Editing a minibinder against peptide deformylase

Target, peptide deformylase: MAKLPILEFPDERLRTKAAPVDSVDDAVRQLVDDMFETMYAARGIGLAATQVDVHRRVIVMDISDDQSQPLVLINPEYTPLGEERQPMQEGCLSVPEYYAEVPRALRVRLKALDRDGQPYELEADGLLAHCIQHEHDHLEGVLFVDYLSALKRERVMKKMQKRHKLLQEA

Starting binder, a 68-residue minibinder: RLSREELKELARELYRYAHLVPEEQRPKAYEIVRQVLELAKSQRIDNPSEVQRAFLKMMAENGIYFKF

Predicted complex (target, then binder):
Amino acid sequence: MAKLPILEFPDERLRTKAAPVDSVDDAVRQLVDDMFETMYAARGIGLAATQVDVHRRVIVMDISDDQSQPLVLINPEYTPLGEERQPMQEGCLSVPEYYAEVPRALRVRLKALDRDGQPYELEADGLLAHCIQHEHDHLEGVLFVDYLSALKRERVMKKMQKRHKLLQEA
Amino acid sequence: RLSREELKELARELYRYAHLVPEEQRPKAYEIVRQVLELAKSQRIDNPSEVQRAFLKMMAENGIYFKF
């Protein structure tokens, strides 16, 4: 397993729409394992392959507090269940140190393939539903900052430019 | 009305969520769990979703976030 570099906003590769996985083979399983290591090391609860410059529809998540509930989403699709929405304060591994409230569907039905390529469904609510929707956006080239006003997005852009300049000068 | 057992299960879930936030924010998140559970007990809320929503709203009001 290896830690993969995480792309940071405003890197244009984050805007790439991911392609479906045709076959869940050993290369895809290696990607999944590398993505879990990357996510856990960064202390995130979700990660999409787009964020590590792999443009396939692969997501990993774990919303347990002890890394005991890893969840793999390959070729995920979700449908909101009802019209109720729930706001949460979102951070993202690709937009470090910036956080904003984003409302999303309270409940969703998820369909995906697991690590072995087997289809599964689940209904999610709360934090899990929110995470599914956040990570799925990454596969569409959408970031949570896209839901902010233009003024707030400009502030995020300036903050990220300053961060990247400081990291280069260190 | 939430039963004593439903409140225990809800508390377990809320403390689990609070643990997921960045380490420096975790003590405040735990305090918010305690406050929300006291509100649920005193107000006899009978909807677990309403308690969870109150928790997440208070988290957001305090700038406490998750790394999605």

All structures and outcomes here are model predictions, so experiments could show something different.

Round 1. With F68N applied, binding to the target is presumably much reduced. F68 is the binder's last residue, at the end of a loop-like tail. Its ring sits among target I45, E90, L127, H130, C131 and H134, and its backbone hydrogen-bonds to that of target G91. With asparagine, the model cannot place the binder reliably. A small polar amide is probably a poor substitute for a ring in this pocket.

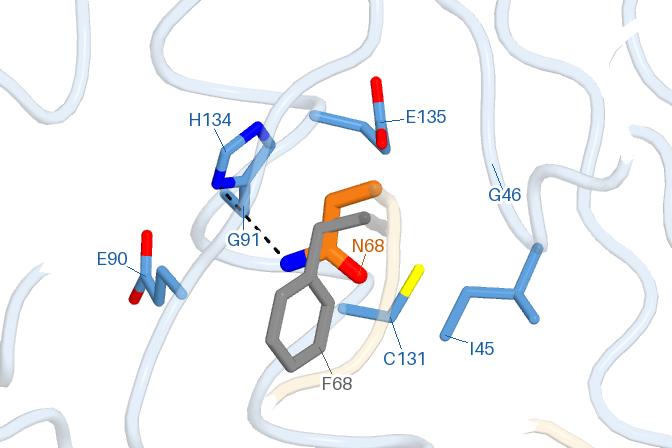
F68N beside target I45, E90, G91, C131 and H134, with the old side chain gray, the new one orange and the target's residues blue. Here and below, any dashes link polar atoms that lie close in one sampled model; the description keeps to bonds found in a majority of the models.

Round 2. When it comes to F66L, predicted binding gets far worse. Binder F66, in the same tail, rests against target L127 and forms backbone hydrogen bonds with target Q89 and G91. The leucine variant has no dependable binding geometry. Leucine is also hydrophobic and offers the same backbone groups, so the ring's size and flat shape may be what holds this stretch in place.

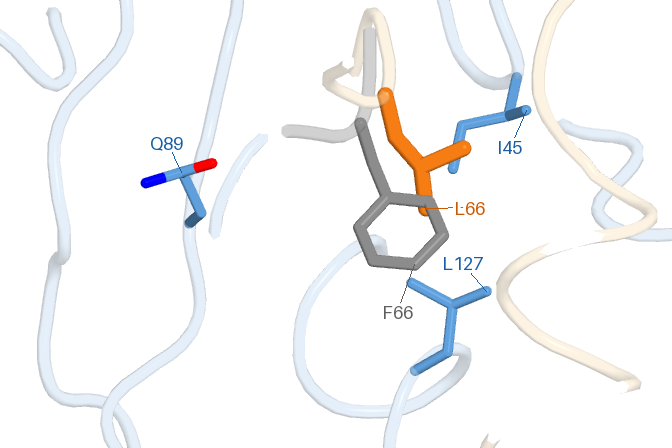
F66L with target I45, Q89 and L127.

Round 3. For Y65L, the model expects binding to fall steeply. The binder's tail residue Y65 lies against target Q89 and Y99, and with leucine there the arrangement of the complex becomes uncertain. Leucine lacks both the broad aromatic face and the hydroxyl of tyrosine, and either could matter beside an amide and another ring.

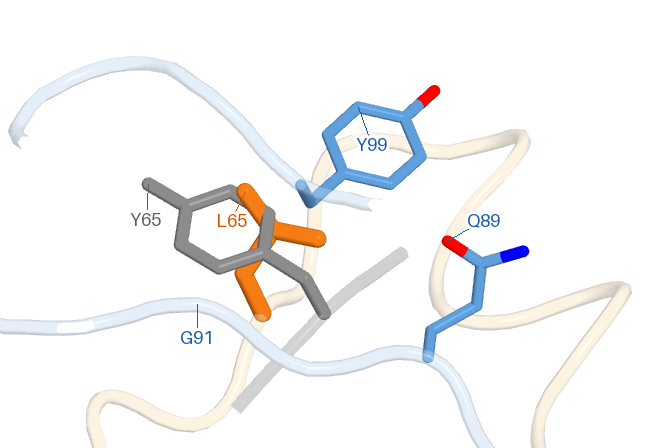
Y65L with target Q89, G91 and Y99.

Round 4. In the computational screen, F68K is predicted to weaken binding severely. The contacts of binder F68 with the pocket around target I45, L127 and H134 give way to a complex the model cannot resolve. Lysine has length, but it is narrow, flexible and charged. Even with target E90 nearby, it apparently cannot stand in for the ring.

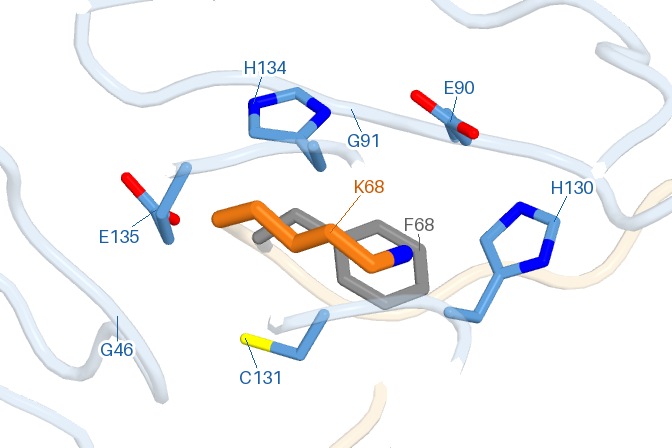
F68K with target E90, G91, H130, C131, H134 and E135.

Round 5. Carrying I64F, the binder is expected to attach less firmly. I64, in the binder's tail, only grazes target Q89, and the phenylalanine finds no lasting partner. Elsewhere, binder R53 gains contact with target Q86, but binder L20 leaves target I63 and binder F66 loses its backbone hydrogen bond to target Q89. The extra bulk may shift the tail while adding no contact of its own.

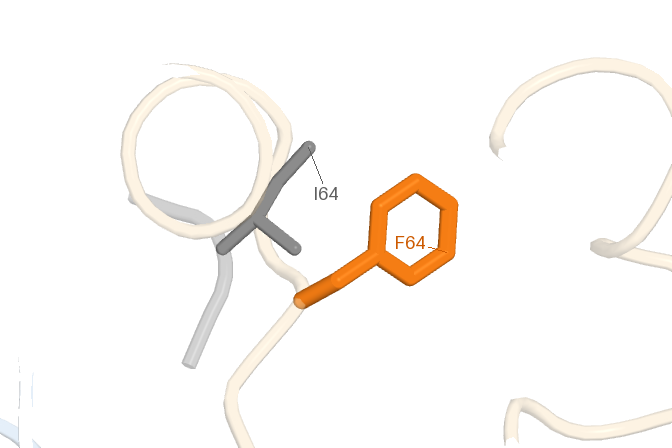
I64F, with no target residue near enough to be drawn.

Round 6. The F68A variant is assessed next, and its predicted binding is far weaker than that of the running best. Alanine cuts the binder's terminal side chain to a methyl group, and again no trustworthy placement emerges. As it adds neither charge nor polarity, losing the ring's fit among target I45, L127, H130 and H134 seems sufficient to explain the result.

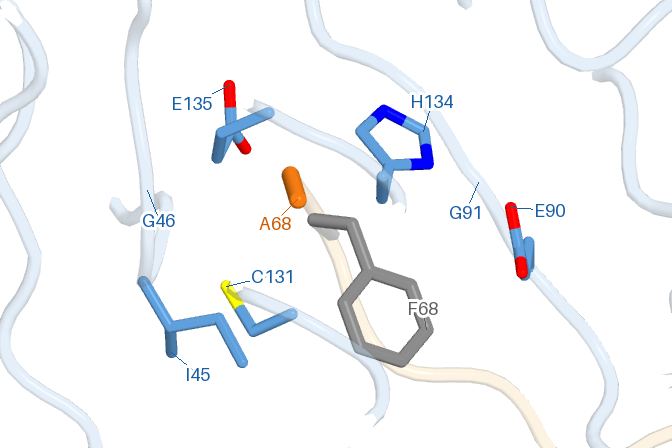
F68A with target I45, E90, G91, C131 and H134.

Round 7. With G63K applied, binding is presumably greatly enhanced. Binder G63, in the loop just after helix 3, only brushes target Q89, whereas lysine settles against it. The long side chain offers surface that glycine lacks, and replacing glycine may also restrain the backbone leading into the tail. The modest change in contact does not fully explain so large a gain. G63K is carried forward into the running best.

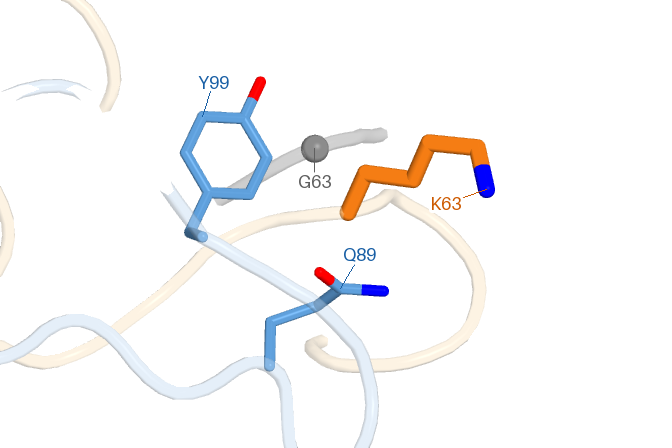
G63K with target Q89 and Y99.

Round 8. As for R16K, predicted binding stays about where it was. In the running best, R16 on binder helix 1 leans on target D65, and lysine does the same. Both are long and positively charged, which likely makes them interchangeable beside this acidic loop residue. R16 stays.

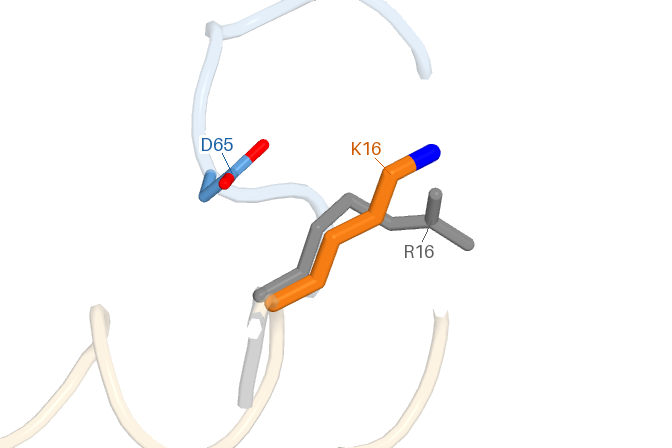
R16K with target D65.

Round 9. For A60S, the model expects binding to rise. A60, on binder helix 3, touches target M88. Serine keeps that contact and adds a hydrogen bond to target E101, plus a backbone-mediated one with target Q89. It appears small enough to fit where alanine does while supplying a hydroxyl for the polar groups on these target strands. A60S joins the running best.

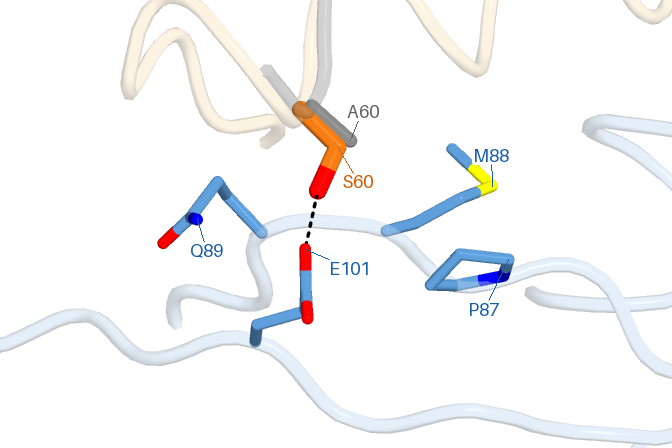
A60S with target P87, M88, Q89 and E101.

Round 10. In the screen, H19R/L56F is predicted to strengthen binding. On binder helix 1, H19 rests against target D65, and arginine adds a salt bridge to that contact. On helix 3, L56 meets target M88 and G126, and the larger phenylalanine also reaches target Q86 and L127. Binder Y17 meanwhile loses contact with target I63. Both the charge pairing and the wider nonpolar coverage could help, but the edits arrive together, so neither can take the credit alone. Both enter the running best.

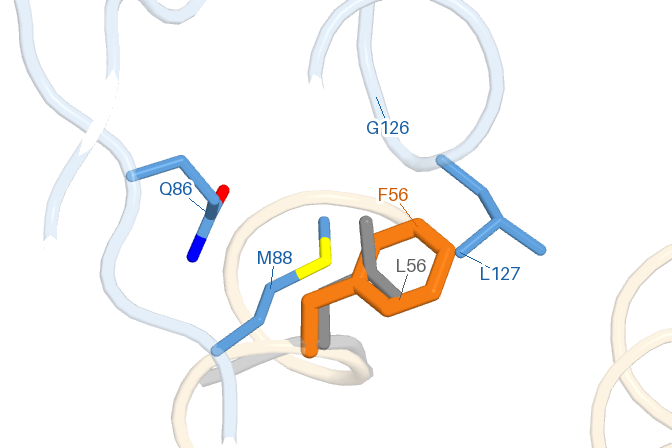
L56F with target Q86, M88, G126 and L127.

Round 11. Carrying L20N, the binder is expected to hold the target less firmly. L20, on binder helix 1, nestles against target I45, I63 and D65. Asparagine keeps the D65 contact and hydrogen-bonds to the backbone of target I63 and S64, while binder K67 picks up target R43. These gains apparently do not repay the lost hydrophobic packing against the isoleucines, perhaps because the amide must shed water to make its bonds. L20 stays.

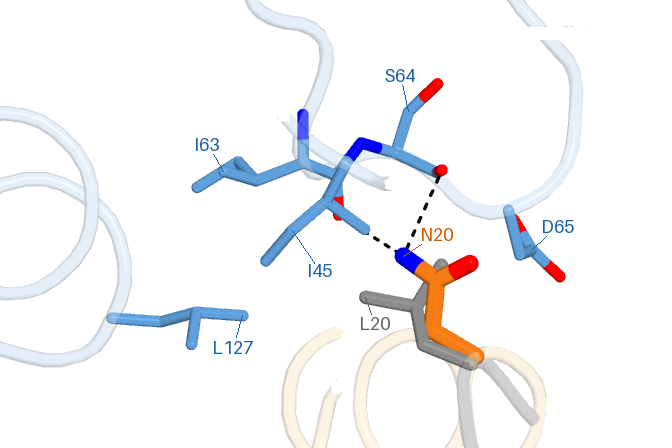
L20N with target I45, I63, S64, D65 and L127.

Round 12. Next comes the Y17Q variant, whose modelled binding is on par with that of the running best. Y17, on binder helix 1, lies against target L127, which glutamine only skims. This ring seems dispensable, possibly because binder F56, F66 and F68 also cover L127. The edit is not kept.

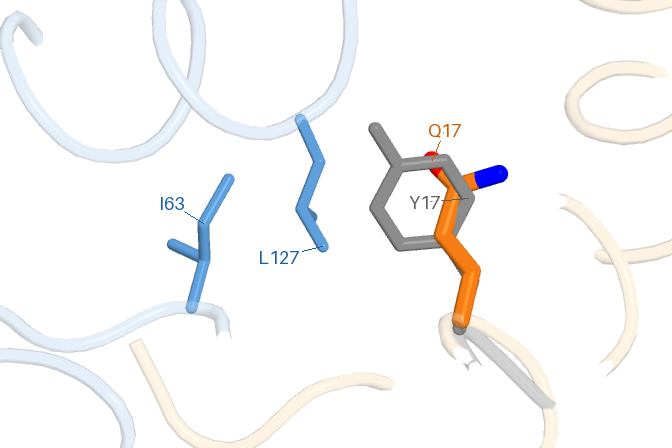
Y17Q with target I63 and L127.

Round 13. With R12E/Y17Q applied, binding is presumably maintained. Binder Q17 again makes only a glancing contact with target L127 in place of the tyrosine's fuller one. Position 12, also on helix 1, has no persistent target partner as arginine or glutamate, which probably explains why reversing its charge adds no clear effect. Neither edit is kept.

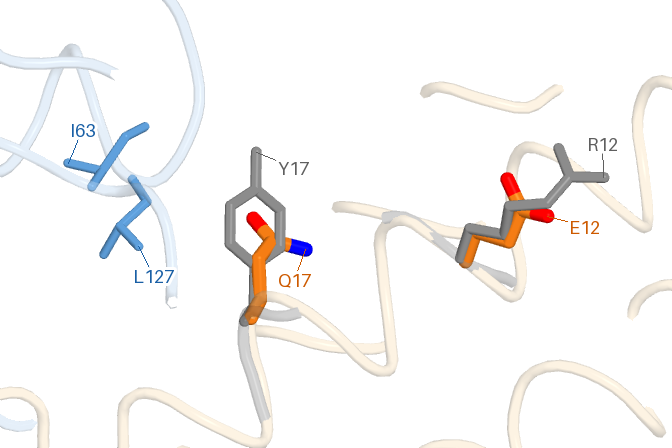
R12E/Y17Q with target I63 and L127.

Round 14. Turning to Y65F/F68Y, predicted binding gets worse. In the binder's tail, F65 retains the contacts Y65 now makes with target Q89, G91 and Y99. Y68 keeps the pocket neighbours of F68 and the backbone bond to target G91, but loses a backbone hydrogen bond to target H134. The added hydroxyl may sit awkwardly in the pocket, or the one removed at position 65 may be useful, and the pair cannot separate these possibilities. Both edits are dropped.

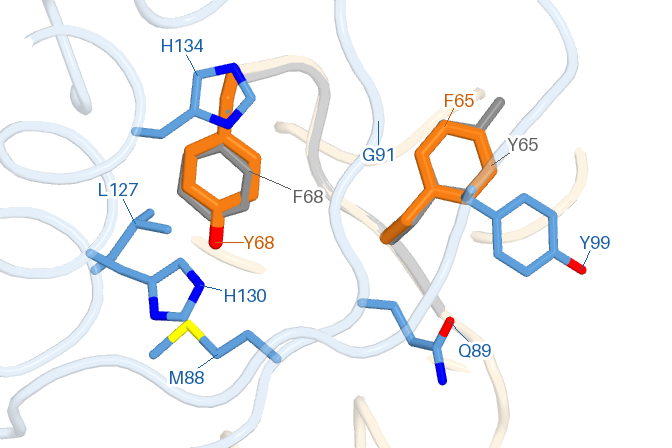
Y65F/F68Y with target M88, Q89, G91, Y99, L127, H130 and H134.

Round 15. For F56N, the model expects binding to fall sharply. Asparagine on binder helix 3 still touches target Q86 and M88 and hydrogen-bonds to Q86, but gives up the ring's contacts with target G126 and L127. Binder S60 loses its backbone bond with target Q89, binder R53 trades contact with target L106 for a salt bridge to target E84, and binder K67 gains target L93. Since both leucine and phenylalanine reach G126, this site likely needs nonpolar bulk spanning the target's strand and helix. F56 stays.

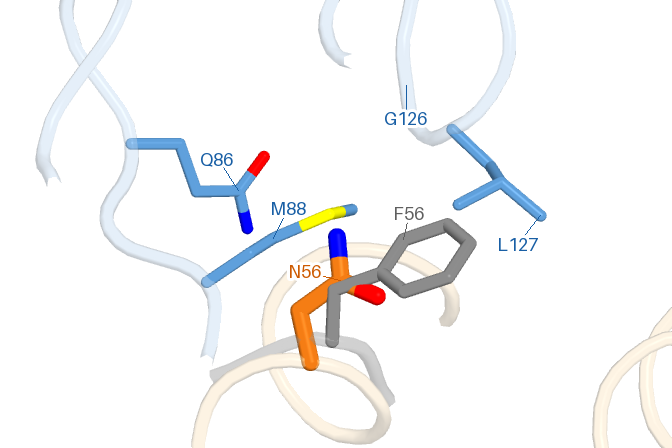
F56N with target Q86, M88, G126 and L127.

Round 16. In the screen, S49M/K67R is predicted to leave binding essentially unchanged. On binder helix 3, S49 grazes target D125, and methionine grazes target L106 instead. In the tail, arginine loses the hydrogen bond from K67 to the backbone of target A42 and lies against target R43, while the backbone pairing with target I45 persists. Binder R53 gains a salt bridge to target E84. These exchanges may be minor or may cancel, and neither edit is kept.

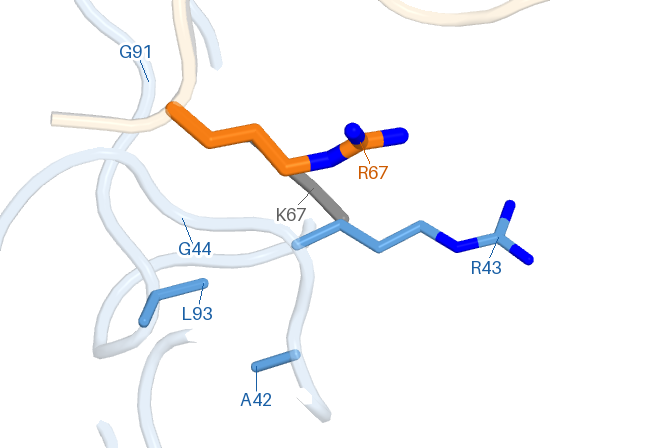
K67R with target A42, R43, G44, G91 and L93.

Round 17. Carrying S49M alone, the binder is expected to attach about as firmly as the running best. Where serine brushes target D125, methionine brushes target L106, R107 and D125, and binder R53 again pairs with target E84. Position 49 seems too peripheral for a longer side chain to become usefully buried. S49 stays.

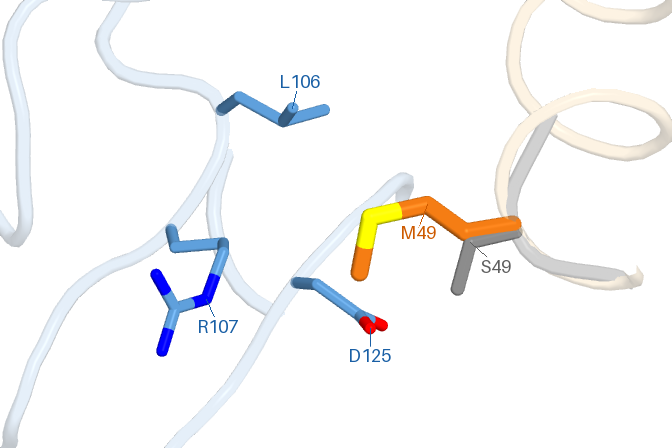
S49M with target L106, R107 and D125.

Round 18. The S42A variant has modelled binding comparable to that of the running best. Position 42 lies on binder helix 2 and makes no sustained contact with the target as serine or alanine, so removing the hydroxyl probably leaves the interface undisturbed. The edit is not kept.

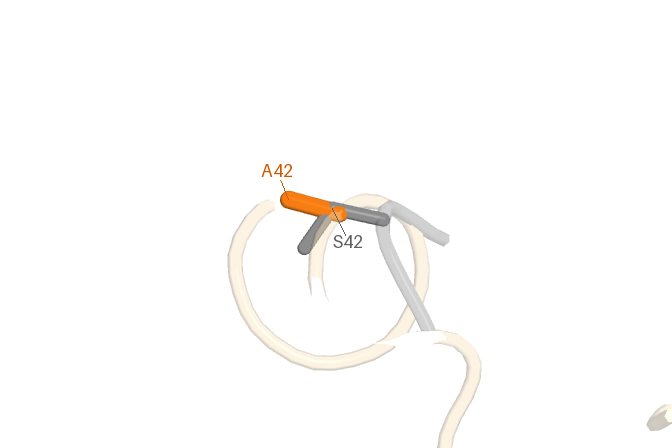
S42A, with no target residue near enough to be drawn.

Round 19. With K67E applied, binding is presumably maintained. Glutamate in the binder's tail gives up the lysine's hydrogen bond to the backbone of target A42 and rests against target G44, C92 and L93. The backbone pairing with target I45 survives. Lysine, arginine and glutamate all preserve that pairing, which suggests that the main chain matters more here than the charge. K67 stays.

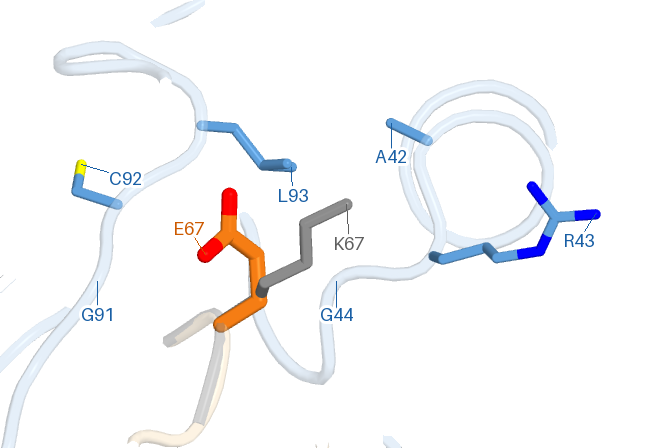
K67E with target A42, R43, G44, G91, C92 and L93.

The overall best is the design from round 10, carrying H19R/L56F/A60S/G63K. It is predicted to bind far better than the starting binder, and its interface is modelled with confidence.

Final binder: RLSREELKELARELYRYARLVPEEQRPKAYEIVRQVLELAKSQRIDNPSEVQRAFFKMMSENKIYFKF

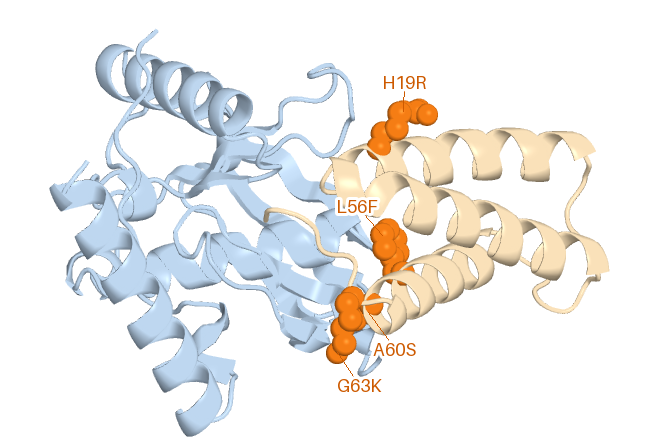
The whole final complex, with the target pale blue, the binder pale orange and the side chains that differ from the start as orange spheres.

Against this target, the predictions favor an aromatic binder tail whose backbone pairs with target I45, Q89 and G91. That means F68 in the pocket lined by target I45, L127, H130, C131 and H134, F66 against target L127, and Y65 beside target Q89 and Y99. On helix 3, they favor a large hydrophobic residue at 56, over target M88 and G126, and a small hydrogen-bonding serine at 60, near target E101. Lysine is strongly preferred to glycine at binder position 63, although its contact with target Q89 is not a firm feature of the final model. On helix 1, they favor leucine at 20 against target I45 and I63. Positive side chains at 16 and 19 are compatible with target D65, though R19 is only tested together with F56.

The predictions argue against non-aromatic replacements at binder positions 65, 66 and 68, the Y65F/F68Y pair, and phenylalanine at 64. They also disfavor trading hydrophobic packing for asparagine at 20 or 56, even when new hydrogen bonds form. Binder positions 12, 17, 42, 49 and 67 tolerate the substitutions tried, with no clear gain in predicted binding.